Antibody substitutions against a CHY-type domain-containing protein

The target was a CHY-type domain-containing protein from the Terrabacteria group.

Target sequence: MPKVYGATVDQETRCTHYNTPFDVIAIKFKCCHKYYPCFKCHNESEKHRPKRWHSDEFDERAILCGVCGYEMPIETYMMTESCPECEAHFNNRCKFHYHHYFEI

Starting antibody Fv, with VH and VL each numbered sequentially: VH: QVQLQQSGPRLVRPSQTLSLTCAISGDSDSSGVNFDSWIRQSPSRGLEWLGRTYYLRGWKNDYAVSVKSRITVNPDTSRNQFTLQLNSVTPEDTALYYCARKISTRDQSPNPFVYWGQGTLVTVSS VL: QSALTQPASVSGSPGQSITISCTGTSSDLLLILLVSWYQQHPDKAPKVLLYEVKRRHSGVSSRFSGSKSGNTASLTISGLQAEDQADYHCSSKENPSETVFGGGTKLTVL

Co-folded model of the target and the binder:
Amino acid sequence: MPKVYGATVDQETRCTHYNTPFDVIAIKFKCCHKYYPCFKCHNESEKHRPKRWHSDEFDERAILCGVCGYEMPIETYMMTESCPECEAHFNNRCKFHYHHYFEI
Amino acid sequence: QVQLQQSGPRLVRPSQTLSLTCAISGDSDSSGVNFDSWIRQSPSRGLEWLGRTYYLRGWKNDYAVSVKSRITVNPDTSRNQFTLQLNSVTPEDTALYYCARKISTRDQSPNPFVYWGQGTLVTVSS
Amino acid sequence: QSALTQPASVSGSPGQSITISCTGTSSDLLLILLVSWYQQHPDKAPKVLLYEVKRRHSGVSSRFSGSKSGNTASLTISGLQAEDQADYHCSSKENPSETVFGGGTKLTVL
Repeated sequence: MPKVYGATVDQETRCTHYNTPFDVIAIKFKCCHKYYPCFKCHNESEKHRPKRWHSDEFDERAILCGVCGYEMPIETYMMTESCPECEAHFNNRCKFHYHHYFEI
Repeated sequence: QVQLQQSGPRLVRPSQTLSLTCAISGDSDSSGVNFDSWIRQSPSRGLEWLGRTYYLRGWKNDYAVSVKSRITVNPDTSRNQFTLQLNSVTPEDTALYYCARKISTRDQSPNPFVYWGQGTLVTVSS
Repeated sequence: QSALTQPASVSGSPGQSITISCTGTSSDLLLILLVSWYQQHPDKAPKVLLYEVKRRHSGVSSRFSGSKSGNTASLTISGLQAEDQADYHCSSKENPSETVFGGGTKLTVL
């Protein structure tokens, strides 16, 4: 399992901002290549400006399943409601925050 | 580095239980999840994934729909191995059986089947 | 009956490029995004070539490349060599809990 930065509260990448049973993913930020549970964790911990992944970069493995450690491409993550490897269900409300991470 | 060694009988009578063992050696300390599967191959069906076992907050199993009512895959952590049991076999279960391992780590995402056993040809015949 | 369909055979001459297709029987594009490719020589276990459509496993020649278009993933072998004569299998996840394989493709090097 890669290191996850920010205000994590458990081993499955839940954080102080988002900690429902389904908040089990972390995002690798383009600007620093570090995994954070959410944009709030990144922006509280880092002083640099966040950068978003462009659509031609969506084959990057930048999404971590905090349950089993599977790292998936952004395009795969956008097409699934659960981890393709272990079936852990993802929070379906995360799509409303995509604009913090990805240029859609 | 990781090696999978299969053992078990090569001839099984119809209606009996097919049992195979896959012994794992060369394991390194891993922070990822090991997905341990049984896969069989026959001329008529090609490669056919049967099921898996893995540890994720407890031991879990997934089985192919085609064999779900007859299959059990069990880990044996004390011997670093896992087993296949396929009940009520028929001649259609005649195949070359493989065990295989995926690891969900940074270096092998999205976790292809990198490690394979040597294969065991099992014949179901009276 | 597999969710993934491959041609039964393909052939090519040394030095040519050939392509083997792997087509989903459903419109689920996630099925294609998760495709892996395996090479299998006679009497040997399968050996992984590619995963996630186009990513090469460590030590695999750059002559092997992958692509996707619509509901089809493709394996391309460039600079065909005699040792490339083998069976080729695609695999994916039909759902998170179930792995599927294509029917396999026999490559003959002429």

All structures and binding effects described here were inferred by computation, not measured.

The first trial made the substitution R52L in VH CDR2, where Arg52 formed a salt bridge with target Glu85 and a hydrogen bond to its backbone. The change was predicted to diminish binding. No reliable pose emerged, but leucine can supply neither interaction, which probably explained the loss.

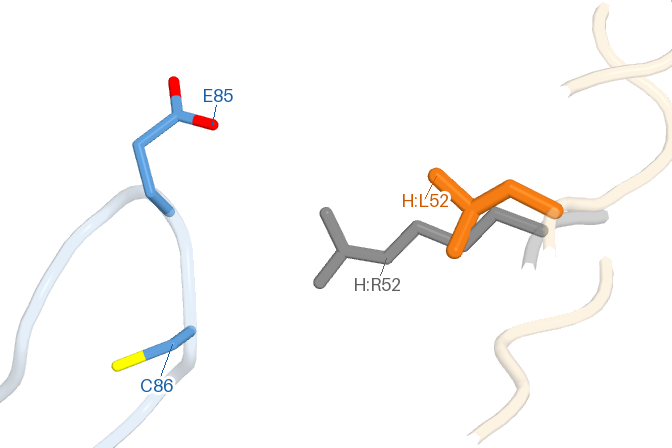
VH R52L beside target Glu85 and Cys86, with the old side chain gray, the new one orange and target residues blue. Here and below, any dashes link polar atoms that lie close in one sampled model; only those that persist from model to model count as bonds in the text.

In VH CDR1, F35H replaced a phenylalanine that rested against target Glu85. By the model, this variant was less likely to bind. Its placement was uncertain, though the smaller, more polar ring may have covered that surface less well.

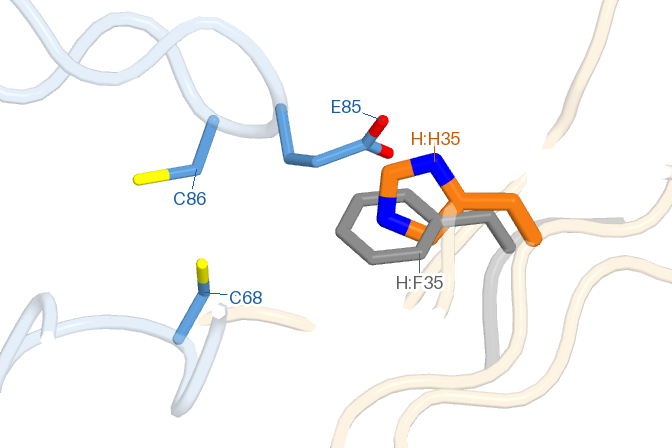
VH F35H with target Cys68, Glu85 and Cys86.

Next, L30V shortened a leucine in VL CDR1 that grazed target Thr76, Met79 and Thr80. Predicted binding diminished. The complex could not be modelled with confidence; valine may have been too short to reach this largely helical patch.

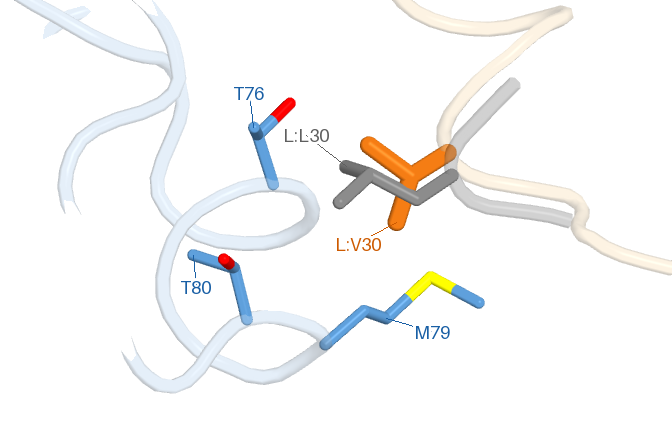
VL L30V with target Thr76, Met79 and Thr80.

The fourth trial combined K102A and N111S in VH CDR3. Lys102 had formed a salt bridge with target Glu85, while Asn111 lay against target Tyr70. The pair was predicted to diminish binding. Loss of the charge pairing was a plausible cause, but there was no dependable structure, and this trial could not separate the substitutions.

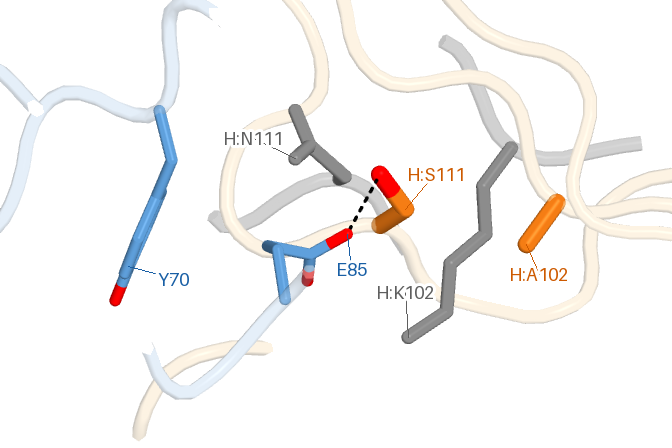
VH K102A and N111S with target Tyr70 and Glu85.

In the same loop, VH P110G replaced a proline that had no consistent contact with the target. The model made this variant more likely to bind, and it became the best design so far. Gly110 only brushed target Arg61, so the benefit may have come from freeing a backbone that proline had constrained.

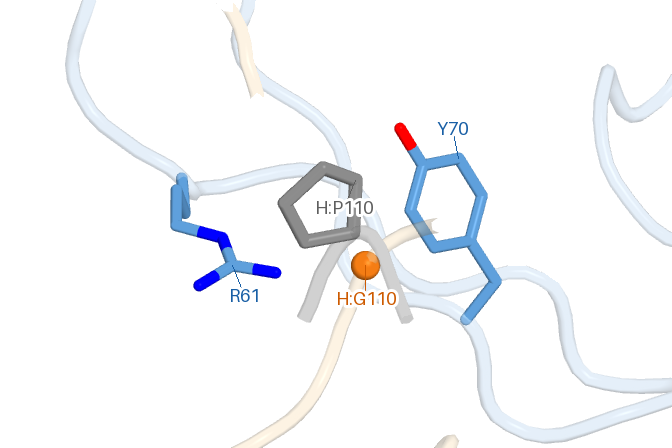
VH P110G with target Arg61 and Tyr70.

With that glycine in place, neighbouring VH Ser109 had no stable partner on the target, and S109E gave the position a negative charge. This was predicted to boost binding greatly and was carried forward. Glu109 found no stable partner either. Elsewhere, VH Ser31 settled against target Met1, VH Arg52 formed a salt bridge with target Glu87, and VL Leu30 met target Thr80, while VL Ser97 lost a hydrogen bond to target Glu87. The effect seemed indirect, and the contacts did not show how it arose.

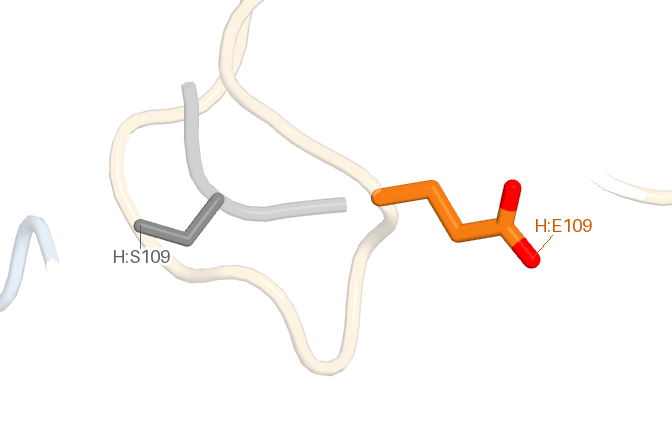
VH S109E, with the earlier binder superimposed on the new pose and no target residue near enough to draw.

The seventh trial paired VH N111H with R55D in VL CDR2. VH Asn111 then touched target Tyr70 and Glu85. VL Arg55 hydrogen-bonded to the backbone of target Asp59 and lay against target Arg61 despite their like charges. The variant was less likely to bind, by the model. The antibody adopted a different pose, with VH His111 against target Thr20 and VL Asp55 disengaged. Any relief of repulsion apparently failed to offset the lost contacts, though either substitution could have been responsible.

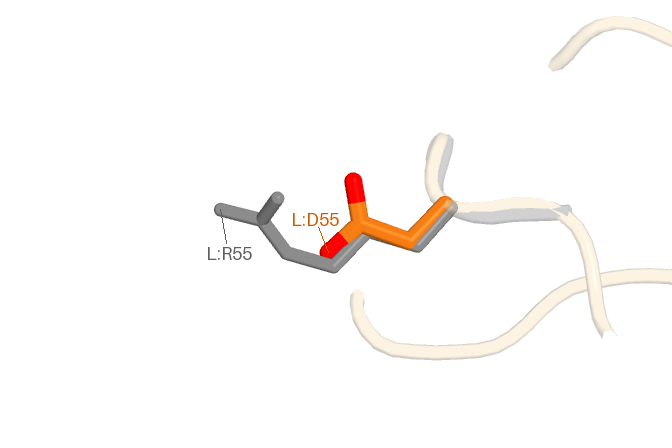
VL R55D, with the earlier binder superimposed on the new pose and no target residue within drawing range.

Y54F and L56V were then tried together in VH CDR2. Tyr54 had skimmed target Cys86 and Glu87, and Leu56 had contacted target Val67 and Cys86. Together they were predicted to boost binding, and both joined the best design so far. Phe54 now sat firmly against target Cys86, Val56 retained the contact with target Val67, and VL Ser97 lost its backbone hydrogen bond to target Glu87. Removing the hydroxyl and trimming the nearby side chain may have let the ring settle closer.

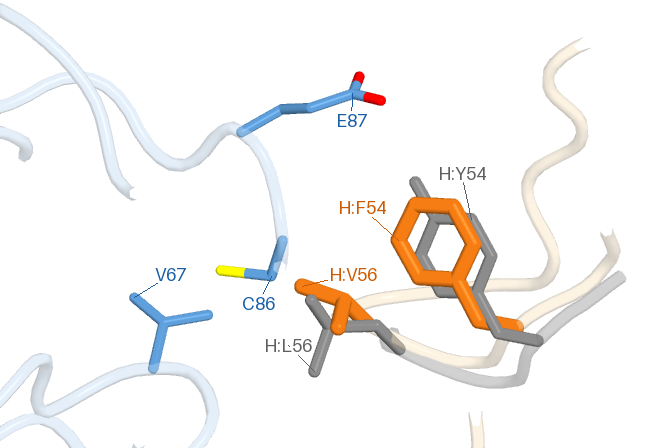
VH Y54F and L56V with target Val67, Cys86 and Glu87.

The ninth trial combined S104I in VH CDR3 with E52Q in VL CDR2. VH Ser104 nestled against target Cys68 and hydrogen-bonded to its backbone. VL Glu52 engaged the target through a salt bridge to Arg61, a hydrogen bond to Tyr70 and packing against Pro73. Predicted binding diminished sharply. VH Ile104 covered target Cys68, Gly69 and Tyr70 but lacked the hydrogen bond. VL Gln52 hydrogen-bonded to target Arg61, Tyr70 and the Glu71 backbone, but could form no salt bridge. Amid other shifts, the new contacts apparently did not replace the old.

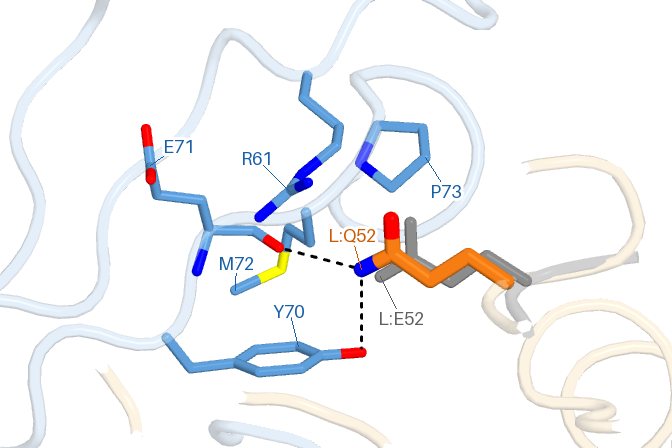
VL E52Q with target Arg61, Tyr70, Glu71, Met72 and Pro73.

VH S104I was next tested alone, removing the hydroxyl that bonded to target Cys68. It was predicted to diminish binding, though less severely than the pair, suggesting that VL E52Q had carried its own cost. Isoleucine touched target Cys68, Gly69, Tyr70 and Glu85, while VH Ser31 lost target Met1 and VH Thr105 lost target Gly69. Broader packing seemed a poor exchange for the hydrogen bond and these other contacts.

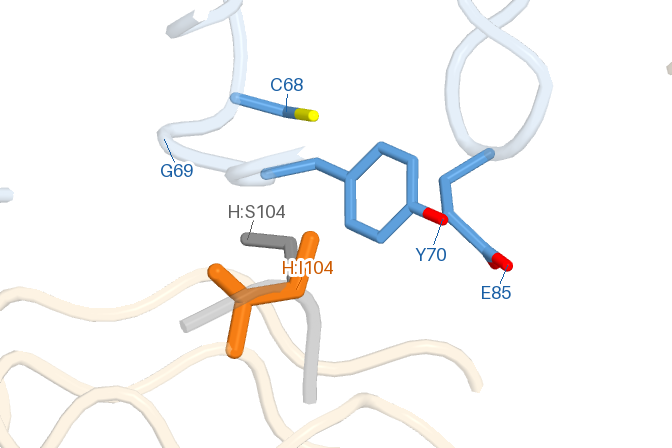
VH S104I with target Cys68, Gly69, Tyr70 and Glu85.

On its own, VH N111S shortened the asparagine lying against target Tyr70. Predicted binding was essentially unchanged, and the substitution was not kept. Ser111 touched and hydrogen-bonded to target Glu85 instead, perhaps an even trade. This pointed toward VH K102A as the liability in the fourth trial, although the surrounding design had since changed.

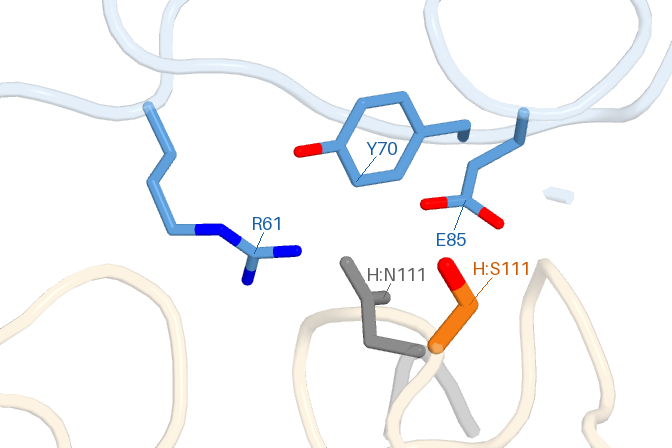
VH N111S with target Arg61, Tyr70 and Glu85.

The twelfth trial introduced VH F54H and S104T, altering the ring against target Cys86 and the serine bonded to target Cys68. By the model, the variant was far less likely to bind. Thr104 preserved the hydrogen bond and added packing, whereas His54 lost consistent contact and VH Val56 left target Val67. Disruption of this nonpolar patch was a likely cause, but threonine's extra bulk could also have contributed.

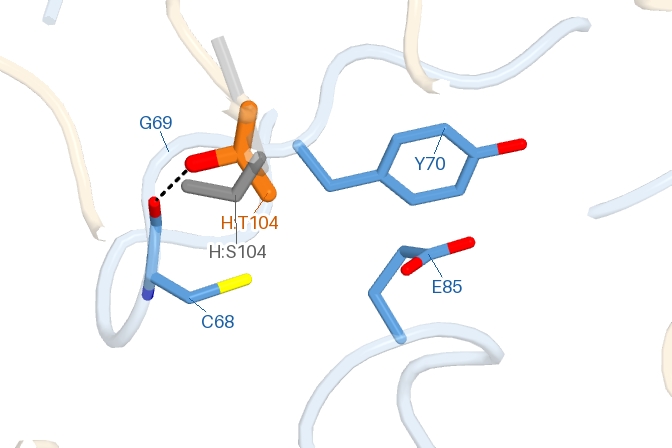
VH S104T with target Cys68, Gly69, Tyr70 and Glu85.

VH S104I and N111S were then combined, changing the residues that met target Cys68 and Tyr70, respectively. The combination was predicted to diminish binding. Ile104 lay against target Gly69, Tyr70 and Glu85 without the bond to Cys68, and Ser111 made only glancing contacts. A smaller residue at VH position 111 apparently did not compensate for the isoleucine.

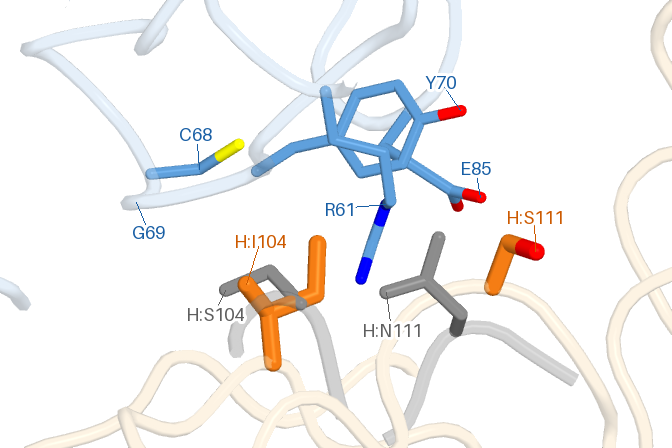
VH S104I and N111S with target Arg61, Cys68, Gly69, Tyr70 and Glu85.

Another trial paired VH F35L and R52K. Phe35 had covered target Glu85 and Cys86, while Arg52 bonded to the backbone of target Glu85 and formed a salt bridge with Glu87. The model rated this variant less likely to bind. Lys52 kept the salt bridge but not the backbone bond, and Leu35 scarcely reached target Glu85. Conserving charge and hydrophobicity seemed insufficient without arginine's branched head, the aromatic ring, or both.

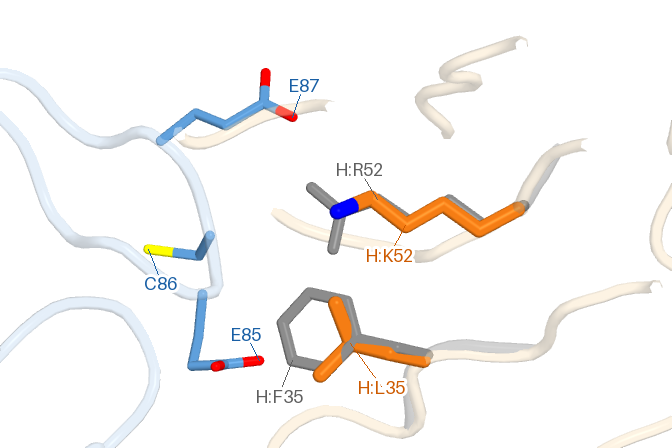
VH F35L and R52K with target Glu85, Cys86 and Glu87.

VH K60Y and D107M changed a CDR2 lysine with no persistent target contact and a CDR3 aspartate that lightly touched target Met1. They were predicted to diminish binding greatly. No trustworthy pose resulted, and the earlier contacts did not explain the loss.

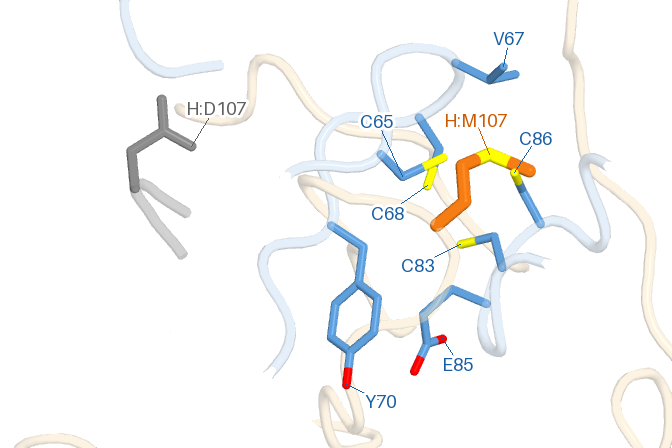
VH D107M, superimposed on the earlier design's pose, with target Cys65, Val67, Cys68, Tyr70, Cys83, Glu85 and Cys86.

The best design overall carried VH Y54F, L56V, S109E and P110G, and by the model it was far more likely to bind than the starting antibody.

Its sequence was: VH: QVQLQQSGPRLVRPSQTLSLTCAISGDSDSSGVNFDSWIRQSPSRGLEWLGRTFYVRGWKNDYAVSVKSRITVNPDTSRNQFTLQLNSVTPEDTALYYCARKISTRDQEGNPFVYWGQGTLVTVSS VL: QSALTQPASVSGSPGQSITISCTGTSSDLLLILLVSWYQQHPDKAPKVLLYEVKRRHSGVSSRFSGSKSGNTASLTISGLQAEDQADYHCSSKENPSETVFGGGTKLTVL

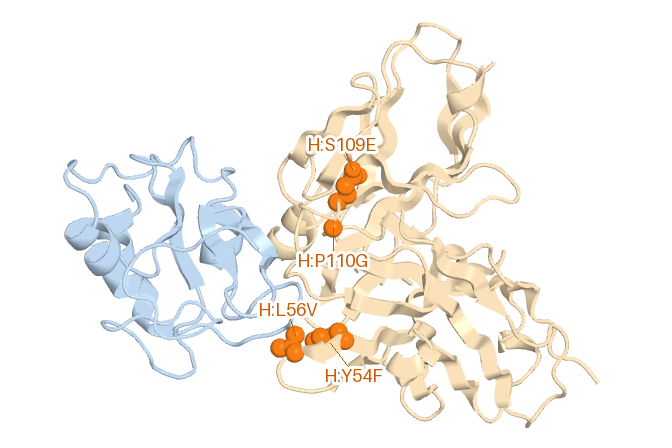
The final complex, with the target pale blue, the binder pale orange and side chains that differ from the start as orange spheres.

For this target, the predictions favored positive side chains facing its acidic Glu85 and Glu87 loop: arginine at VH 52, which also bonded to the backbone, and probably lysine at VH 102. They favored nonpolar packing around target Val67, Glu85 and Cys86, from VH Phe35 and the pair VH Phe54 and Val56. In VH CDR3, they preferred a small hydrogen-bonding serine at 104, glutamate at 109 and glycine at 110, while accepting asparagine or serine at 111. In VL, they favored Leu30 against the target helix and, less certainly, acidic Glu52 opposite target Arg61 and Arg55 at the backbone of target Asp59. The changes to avoid, by the model, were those that shortened VL Leu30, put histidine in place of the contacting phenylalanines, or traded a hydrogen bond to the target backbone for hydrophobic bulk.